# Substitutions in a minibinder against a Bifidobacterium nucleotidyltransferase

Target nucleotidyltransferase: MKRDEDRTTRVEIPEDITPQQIADIARPIALRHHVNELYLFGSMARGEGRADSDIDFIYQFDDTANPMIDEWALRDDLTSTFGREIDLVKKRYITTELQDRLAEMQRVIFVNSITSKPMFRIV

Starting binder: MSKMEKMKKKQKEQAKKLGLSIKRFEKALKRFDKEQERMKKKYPGLYGSLDIPLYVLKDFFEDFVKAEEERKKKQQ

All structures, and all gains, losses and neutral effects described here, are computational estimates rather than measurements.

## Round 1: arginine in place of Ala67

Arginine in place of Ala67 probably leaves the binder holding the target far less tightly than the starting design, which is the initial reference. Ala67, in the binder's fourth helix, rests against target Ile69. A long, charged side chain may fit poorly beside this nonpolar residue, but the variant cannot be placed reliably enough to tell.

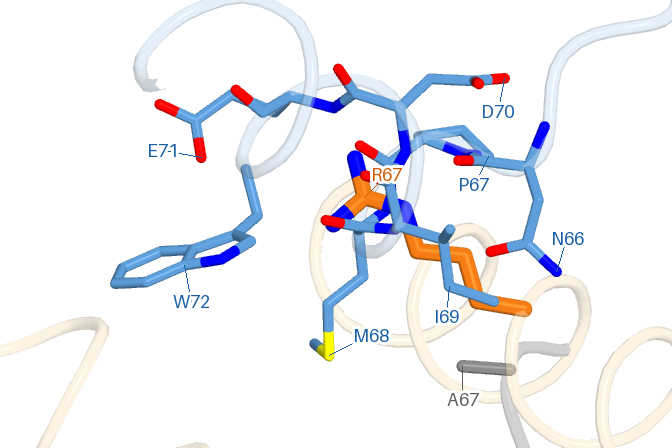
Arginine in place of Ala67, overlaid on the earlier pose near target Met68 and Ile69, with the old side chain gray, the new one orange and target residues blue. Throughout, dashed lines are the polar contacts of just the one model drawn; the discussion ignores those that don't recur across predictions.

## Round 2: phenylalanine in place of Tyr43

With phenylalanine in place of Tyr43, the complex is predicted to be more tightly bound. The tyrosine, in a binder loop, lies against target Phe41, Val89 and Phe110 and hydrogen-bonds to target Asp56. Phenylalanine gives up that bond, keeps the nonpolar contacts and adds target Asp87, while binder Leu50 now meets target Ala103. The ring evidently matters more than the hydroxyl, which may be costly to bury. This variant becomes the reference.

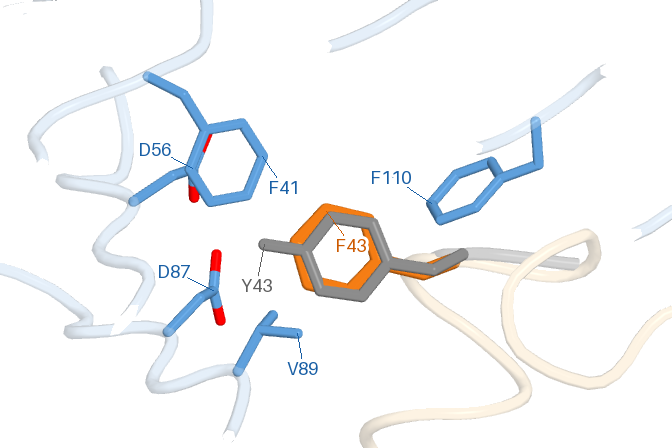
Phenylalanine in place of Tyr43, with target Phe41, Asp56, Asp87, Val89 and Phe110.

## Round 3: proline in place of Leu50

Proline in place of Leu50 sends predicted binding far below the reference. The leucine, in a binder loop, touches target Ala103, whereas the variant has no dependable placement. Proline restricts the backbone and may distort the approach to the fourth helix.

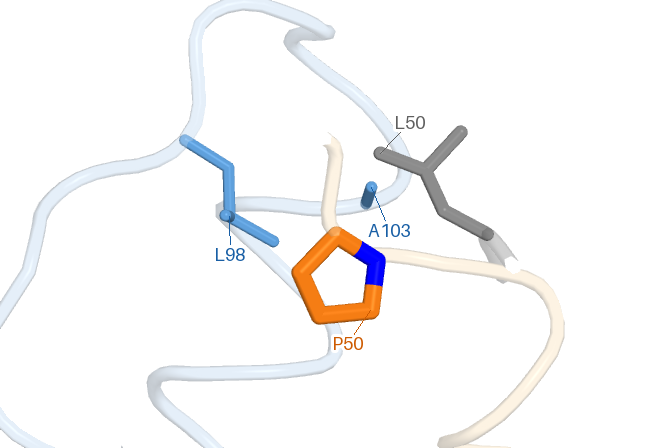
Proline in place of Leu50, overlaid on the earlier pose near target Leu98 and Ala103.

## Round 4: phenylalanine in place of Leu46

If phenylalanine were put in place of Leu46, binding would probably be severely compromised. Leu46, in the binder's third helix, sits against target Phe110. The variant's position on the target is uncertain, so one can only infer that a larger, rigid ring does not fit where the branched chain does.

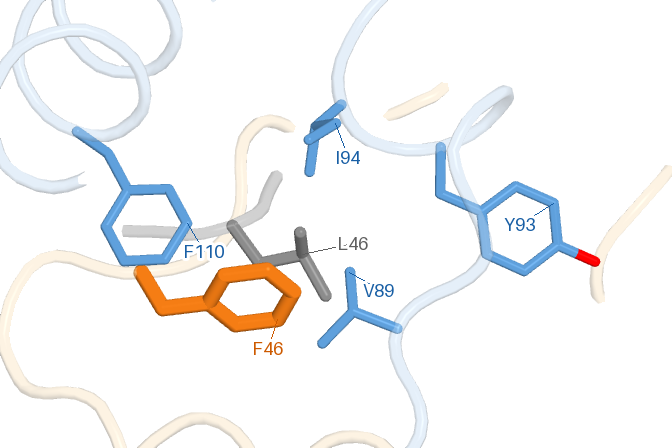
Phenylalanine in place of Leu46, overlaid on the earlier pose near target Val89, Tyr93, Ile94 and Phe110.

## Round 5: tyrosine in place of Phe64

Applied to the reference, tyrosine in place of Phe64 is predicted to disfavor binding strongly. Phe64, in the binder's fourth helix, contacts target Met68, and no trustworthy complex emerges for the tyrosine. The added hydroxyl may lack room or a polar partner in this nonpolar setting.

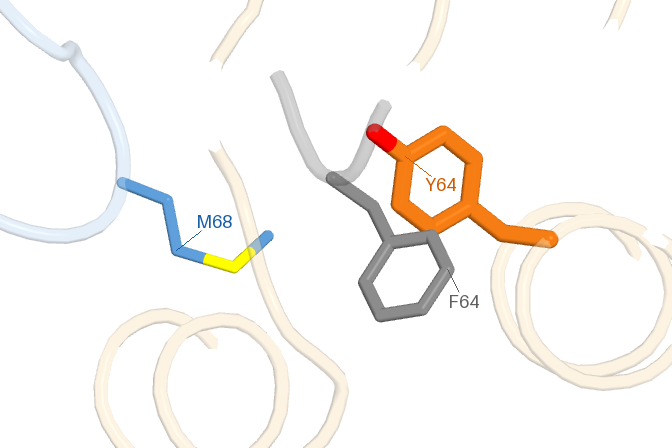
Tyrosine in place of Phe64, overlaid on the earlier pose beside target Met68.

## Round 6: tyrosine in place of both Gly48 and Ala67

Tyrosine in place of both Gly48 and Ala67 produces much weaker predicted binding. Gly48, in the third helix, only grazes the target, whereas Tyr48 leans on target Gln106. Tyr67 keeps target Ile69 and adds Met68. Other contacts shift: binder Asp59 gains a salt bridge to target Lys90, but binder Met39 leaves target Val89 and binder Leu50 leaves target Ala103. The added bulk may unsettle the fit, although neither substitution can be blamed individually.

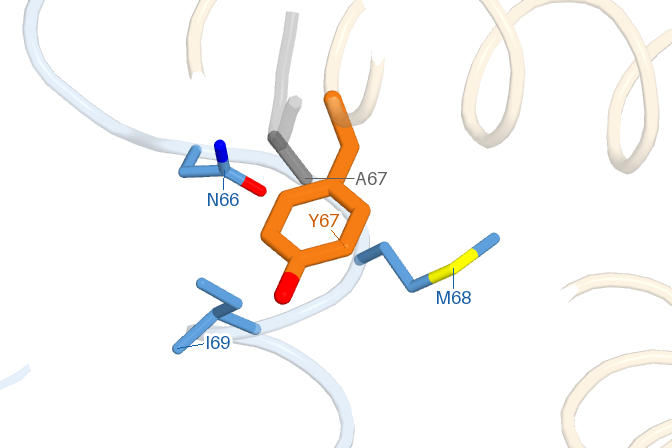
Tyrosine in place of Ala67, with target Asn66, Met68 and Ile69.

## Round 7: lysine in place of Ser49 and tyrosine in place of Ala67

Lysine in place of Ser49, together with tyrosine in place of Ala67, probably leaves the binder far less tightly attached. The loop serine hydrogen-bonds to target Gln106 through its side chain and backbone, while lysine merely rests against it. Tyr67 touches target Asn66 and Ile69, and binder Leu50 and Pro53 lose target Ala103 and Leu98, respectively. Every variant with a larger residue at 67 fares badly, which suggests limited room, but tyrosine is never tested there alone.

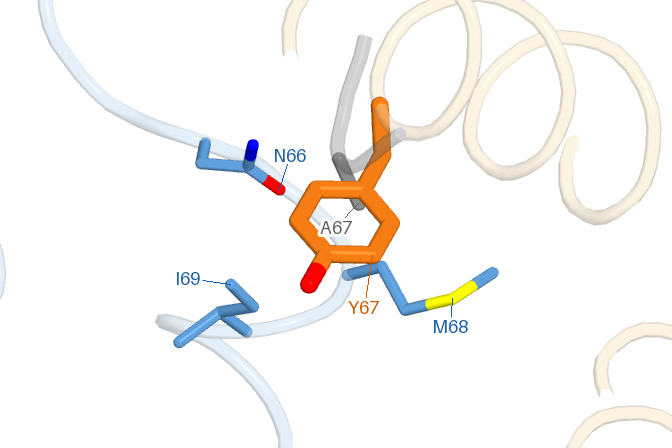
Tyrosine in place of Ala67 in this variant, with target Asn66, Met68 and Ile69.

## Round 8: histidine in place of Arg38 and leucine in place of Gly45

With histidine in place of Arg38 and leucine in place of Gly45, the modelled complex seems more tightly bound. Arg38, in the second helix, forms salt bridges to target Glu85 and Asp87 but lies near the like charge of target Arg75. Histidine hydrogen-bonds to the same acids without that close approach. In the third helix, Leu45 reaches target Ile109, where glycine offers almost no contact, and binder Leu46 and Tyr47 gain target Ile94 and Tyr93, respectively. Either reduced repulsion or added nonpolar contact could account for the gain. Both substitutions enter the reference.

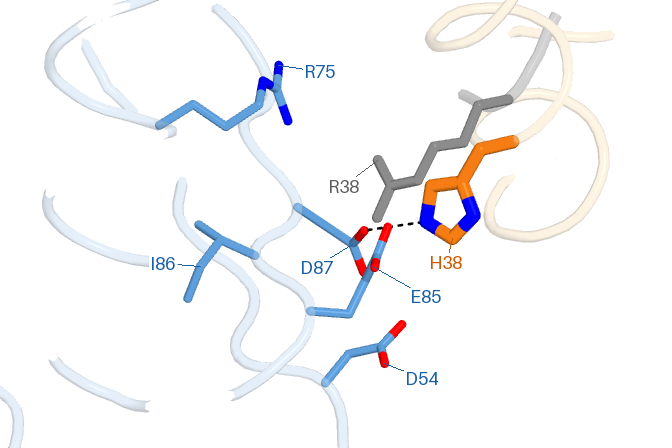
Histidine in place of Arg38, with target Arg75, Glu85 and Asp87.

## Round 9: tyrosine in place of Glu35

Tyrosine in place of Glu35 brings predicted binding down relative to the reference. The glutamate, in the second helix, forms a salt bridge with target Arg75. Tyrosine still touches that arginine and hydrogen-bonds to the backbone of target Leu88, but binder His38 loses its bond to target Glu85. The new hydrogen bond apparently does not replace the charge pair.

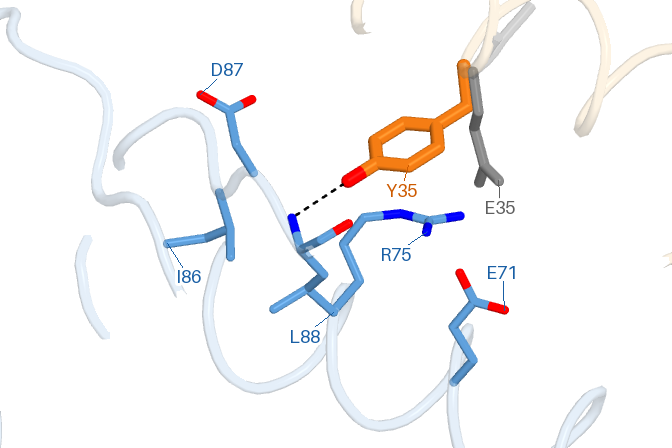
Tyrosine in place of Glu35, with target Glu71, Arg75 and Leu88.

## Round 10: methionine in place of Ile52 and proline in place of Tyr55

If methionine were put in place of Ile52 and proline in place of Tyr55, binding would probably be compromised. Both lie in the fourth helix. Met52 keeps the isoleucine's contact with target Leu98 and adds Tyr93, whereas Pro55 gives up the tyrosine's contacts with target Tyr93 and Thr96. Losing the ring and straining the helix are plausible causes, though the two effects of proline cannot be separated from that of methionine.

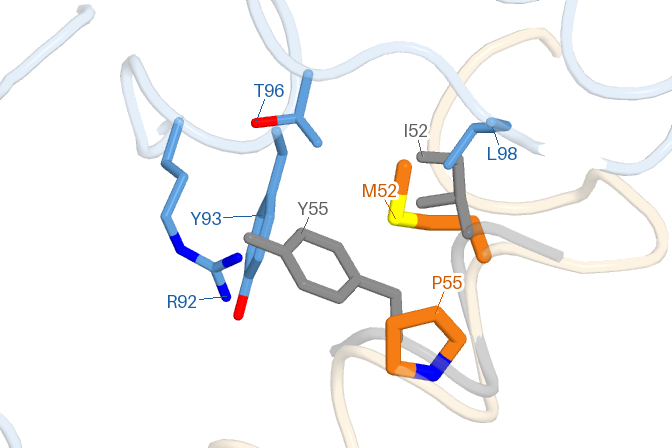
Methionine in place of Ile52 and proline in place of Tyr55, with target Tyr93, Thr96 and Leu98.

## Round 11: proline in place of Arg31

Applied to the reference, proline in place of Arg31 is expected to disfavor binding. The arginine, in the second helix, lies against target Trp72 and pairs with target Asp76, despite the nearby target Arg75. Proline makes no lasting contact, and binder Ala28 also loses target Trp72. The lost interactions, a disturbed helix or both may be responsible.

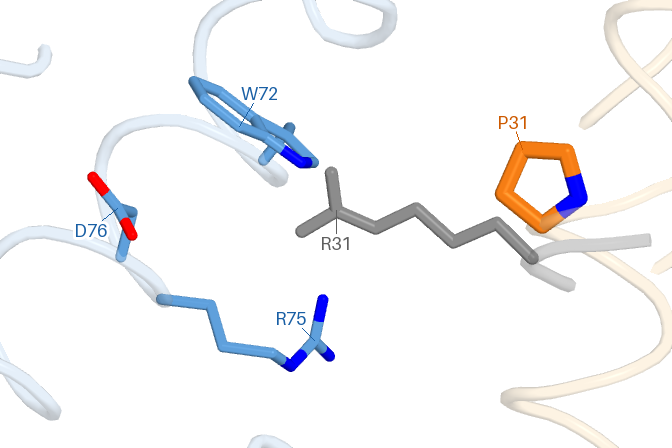
Proline in place of Arg31, with target Trp72, Arg75 and Asp76.

## Round 12: aspartate in place of Glu35 and phenylalanine in place of His38

Aspartate in place of Glu35, combined with phenylalanine in place of His38, yields much weaker computed binding. Aspartate keeps the charge but is shorter, and it scarcely reaches target Arg75. Phenylalanine cannot hydrogen-bond to target Glu85 or Asp87, and binder Lys42 loses its salt bridge to target Asp56. The pair seems to dismantle a polar network that depends on both reach and chemistry.

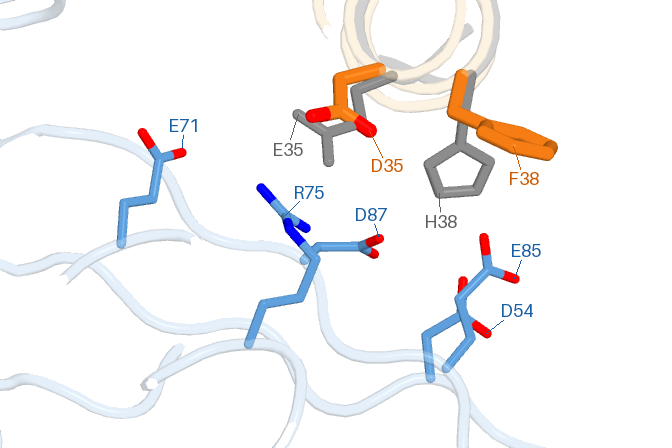
Aspartate in place of Glu35 and phenylalanine in place of His38, with target Arg75, Glu85 and Asp87.

## Round 13: tryptophan in place of Leu45

Tryptophan in place of Leu45 probably leaves the binder holding the target less tightly. It keeps the leucine's contact with target Ile109 and adds target Gln106, which binder Ser49 now also touches. These added contacts do not explain the decline.

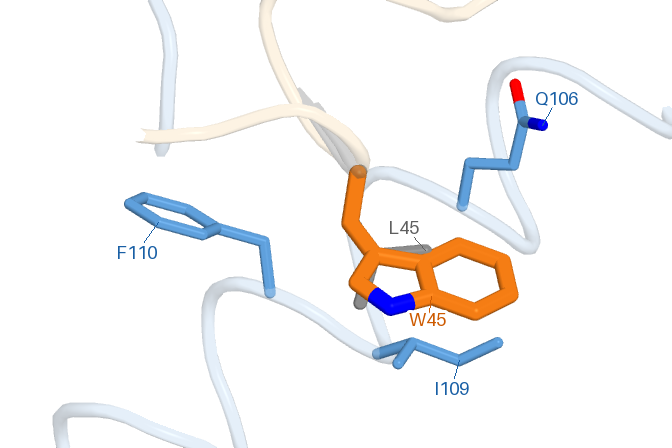
Tryptophan in place of Leu45, with target Gln106, Ile109 and Phe110.

## Round 14: phenylalanine in place of Lys66

With phenylalanine in place of Lys66, the complex seems more tightly bound in the prediction. The lysine, in the fourth helix, touches target Pro67 and hydrogen-bonds to the backbone of target Ala65. Phenylalanine gives up the bond and lies against target Asn66 and Pro67. Aromatic rings often sit well on proline, which may outweigh an exposed hydrogen bond. The substitution is carried into the reference.

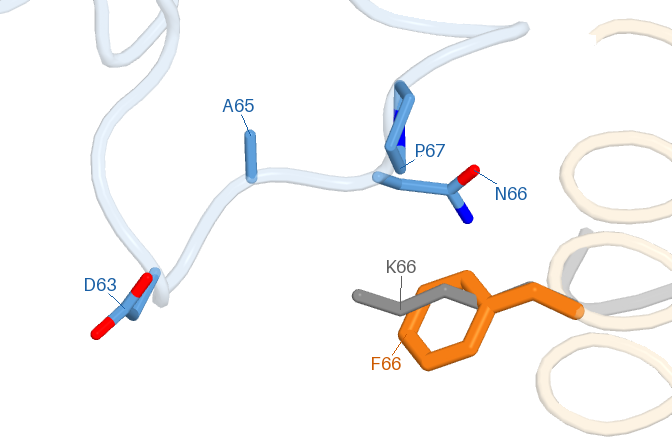
Phenylalanine in place of Lys66, with target Ala65, Asn66 and Pro67.

## Round 15: lysine in place of Glu26

Lysine in place of Glu26 takes predicted binding well below the reference, a large drop. Glu26, in the second helix, has no persistent target contact, and the variant cannot be positioned with confidence. Contacts offer no explanation, though reversing a charge in this lysine-rich region might destabilize the binder itself.

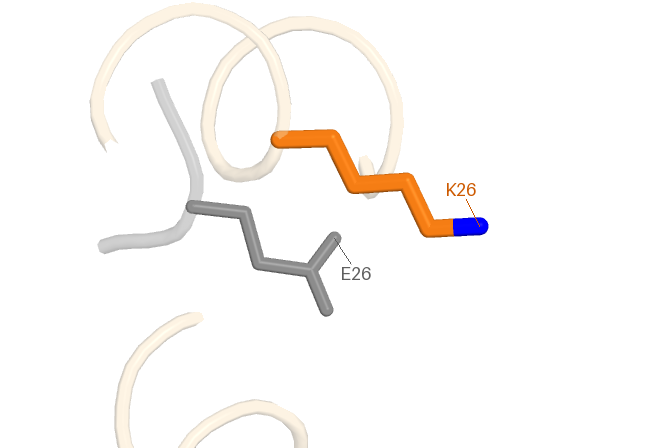
Lysine in place of Glu26, with no target residue near enough to be drawn.

## Round 16: threonine in place of Glu35 and proline in place of Asp51

If threonine were put in place of Glu35 and proline in place of Asp51, binding would probably be badly impaired. Thr35 only brushes target Arg75, losing the salt bridge. Asp51, at the start of the fourth helix, touches target Ala103 and hydrogen-bonds to the backbone of target Asp100 despite their like charges, and proline keeps neither interaction. Binder Arg31 also loses target Asp76. Two separate patches suffer, so the decline cannot be assigned to either substitution.

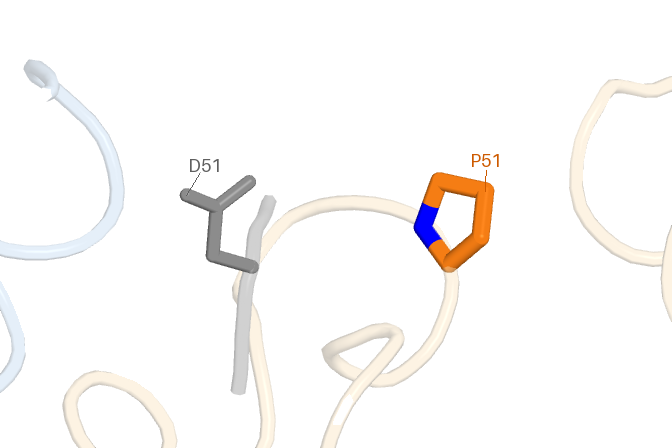
Proline in place of Asp51, with the old binder overlaid on the new pose and no target residue near enough to be drawn.

## Round 17: arginine in place of His38

Applied to the reference, arginine in place of His38 is predicted to be roughly binding-neutral, and histidine is retained. Arginine restores salt bridges to target Glu85 and Asp87 and a hydrogen bond to the backbone of target Ile86, but it again approaches target Arg75. These effects may cancel. The tie hints that Leu45 supplies the gain in round 8, although the present reference also carries Phe66.

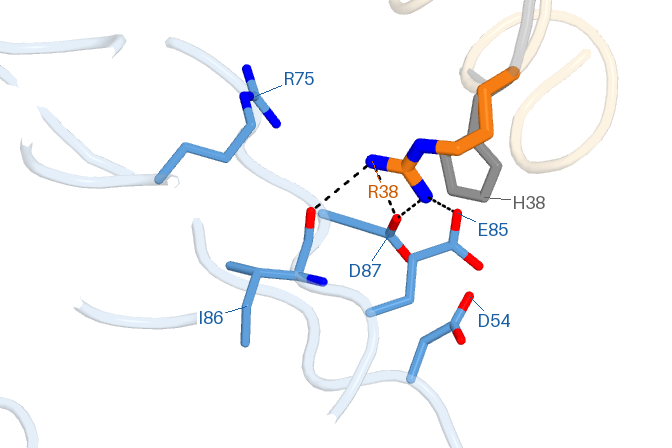
Arginine in place of His38, with target Arg75, Glu85, Ile86 and Asp87.

## The final design and what the target favors

The best design is the round 14 variant, carrying His38, Phe43, Leu45 and Phe66. Its interface is modelled with confidence, and it is predicted to bind far better than the starting design.

Final binder: MSKMEKMKKKQKEQAKKLGLSIKRFEKALKRFDKEQEHMKKKFPLLYGSLDIPLYVLKDFFEDFVFAEEERKKKQQ

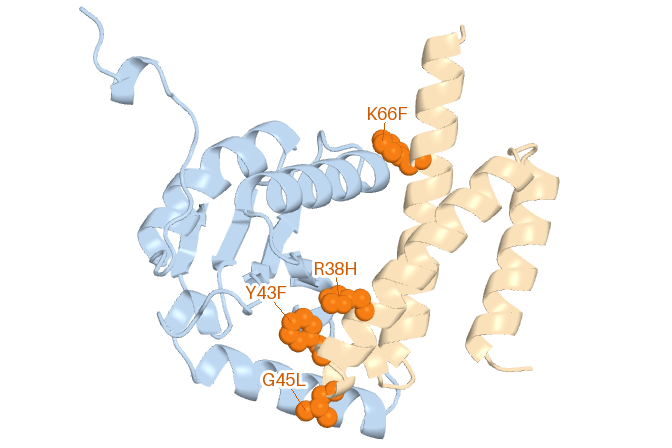
The final complex, with the target pale blue, the binder pale orange and side chains that differ from the start as orange spheres.

The predictions favor closely fitted nonpolar side chains across much of the interface. Binder position 43 prefers phenylalanine to tyrosine against target Phe41, Val89 and Phe110, with leucine at 46 beside target Ile94 and Phe110. Leucine is also favored over tryptophan at 45, although it makes no steady contact in the final model. Binder Tyr47, Tyr55 and Val56 cover target Tyr93, and phenylalanines at 60, 64 and 66 cover target Asn66, Pro67 and Met68.

On the polar side, the predictions favor side chains with enough reach and complementary chemistry: arginine at binder position 31 for target Trp72 and Asp76, glutamate at 35 for target Arg75, and histidine or arginine at 38 for target Glu85 and Asp87. Binder Lys42 pairs with target Asp54 and Asp87, and binder Asp59 and Asp63 with target Lys90, though these positions are never varied.

The predictions disfavor extra bulk at binder positions 46 and 67, a hydroxyl on the ring at 43 or 64, charge reversal at 26, and every variant that introduces a proline or replaces Glu35.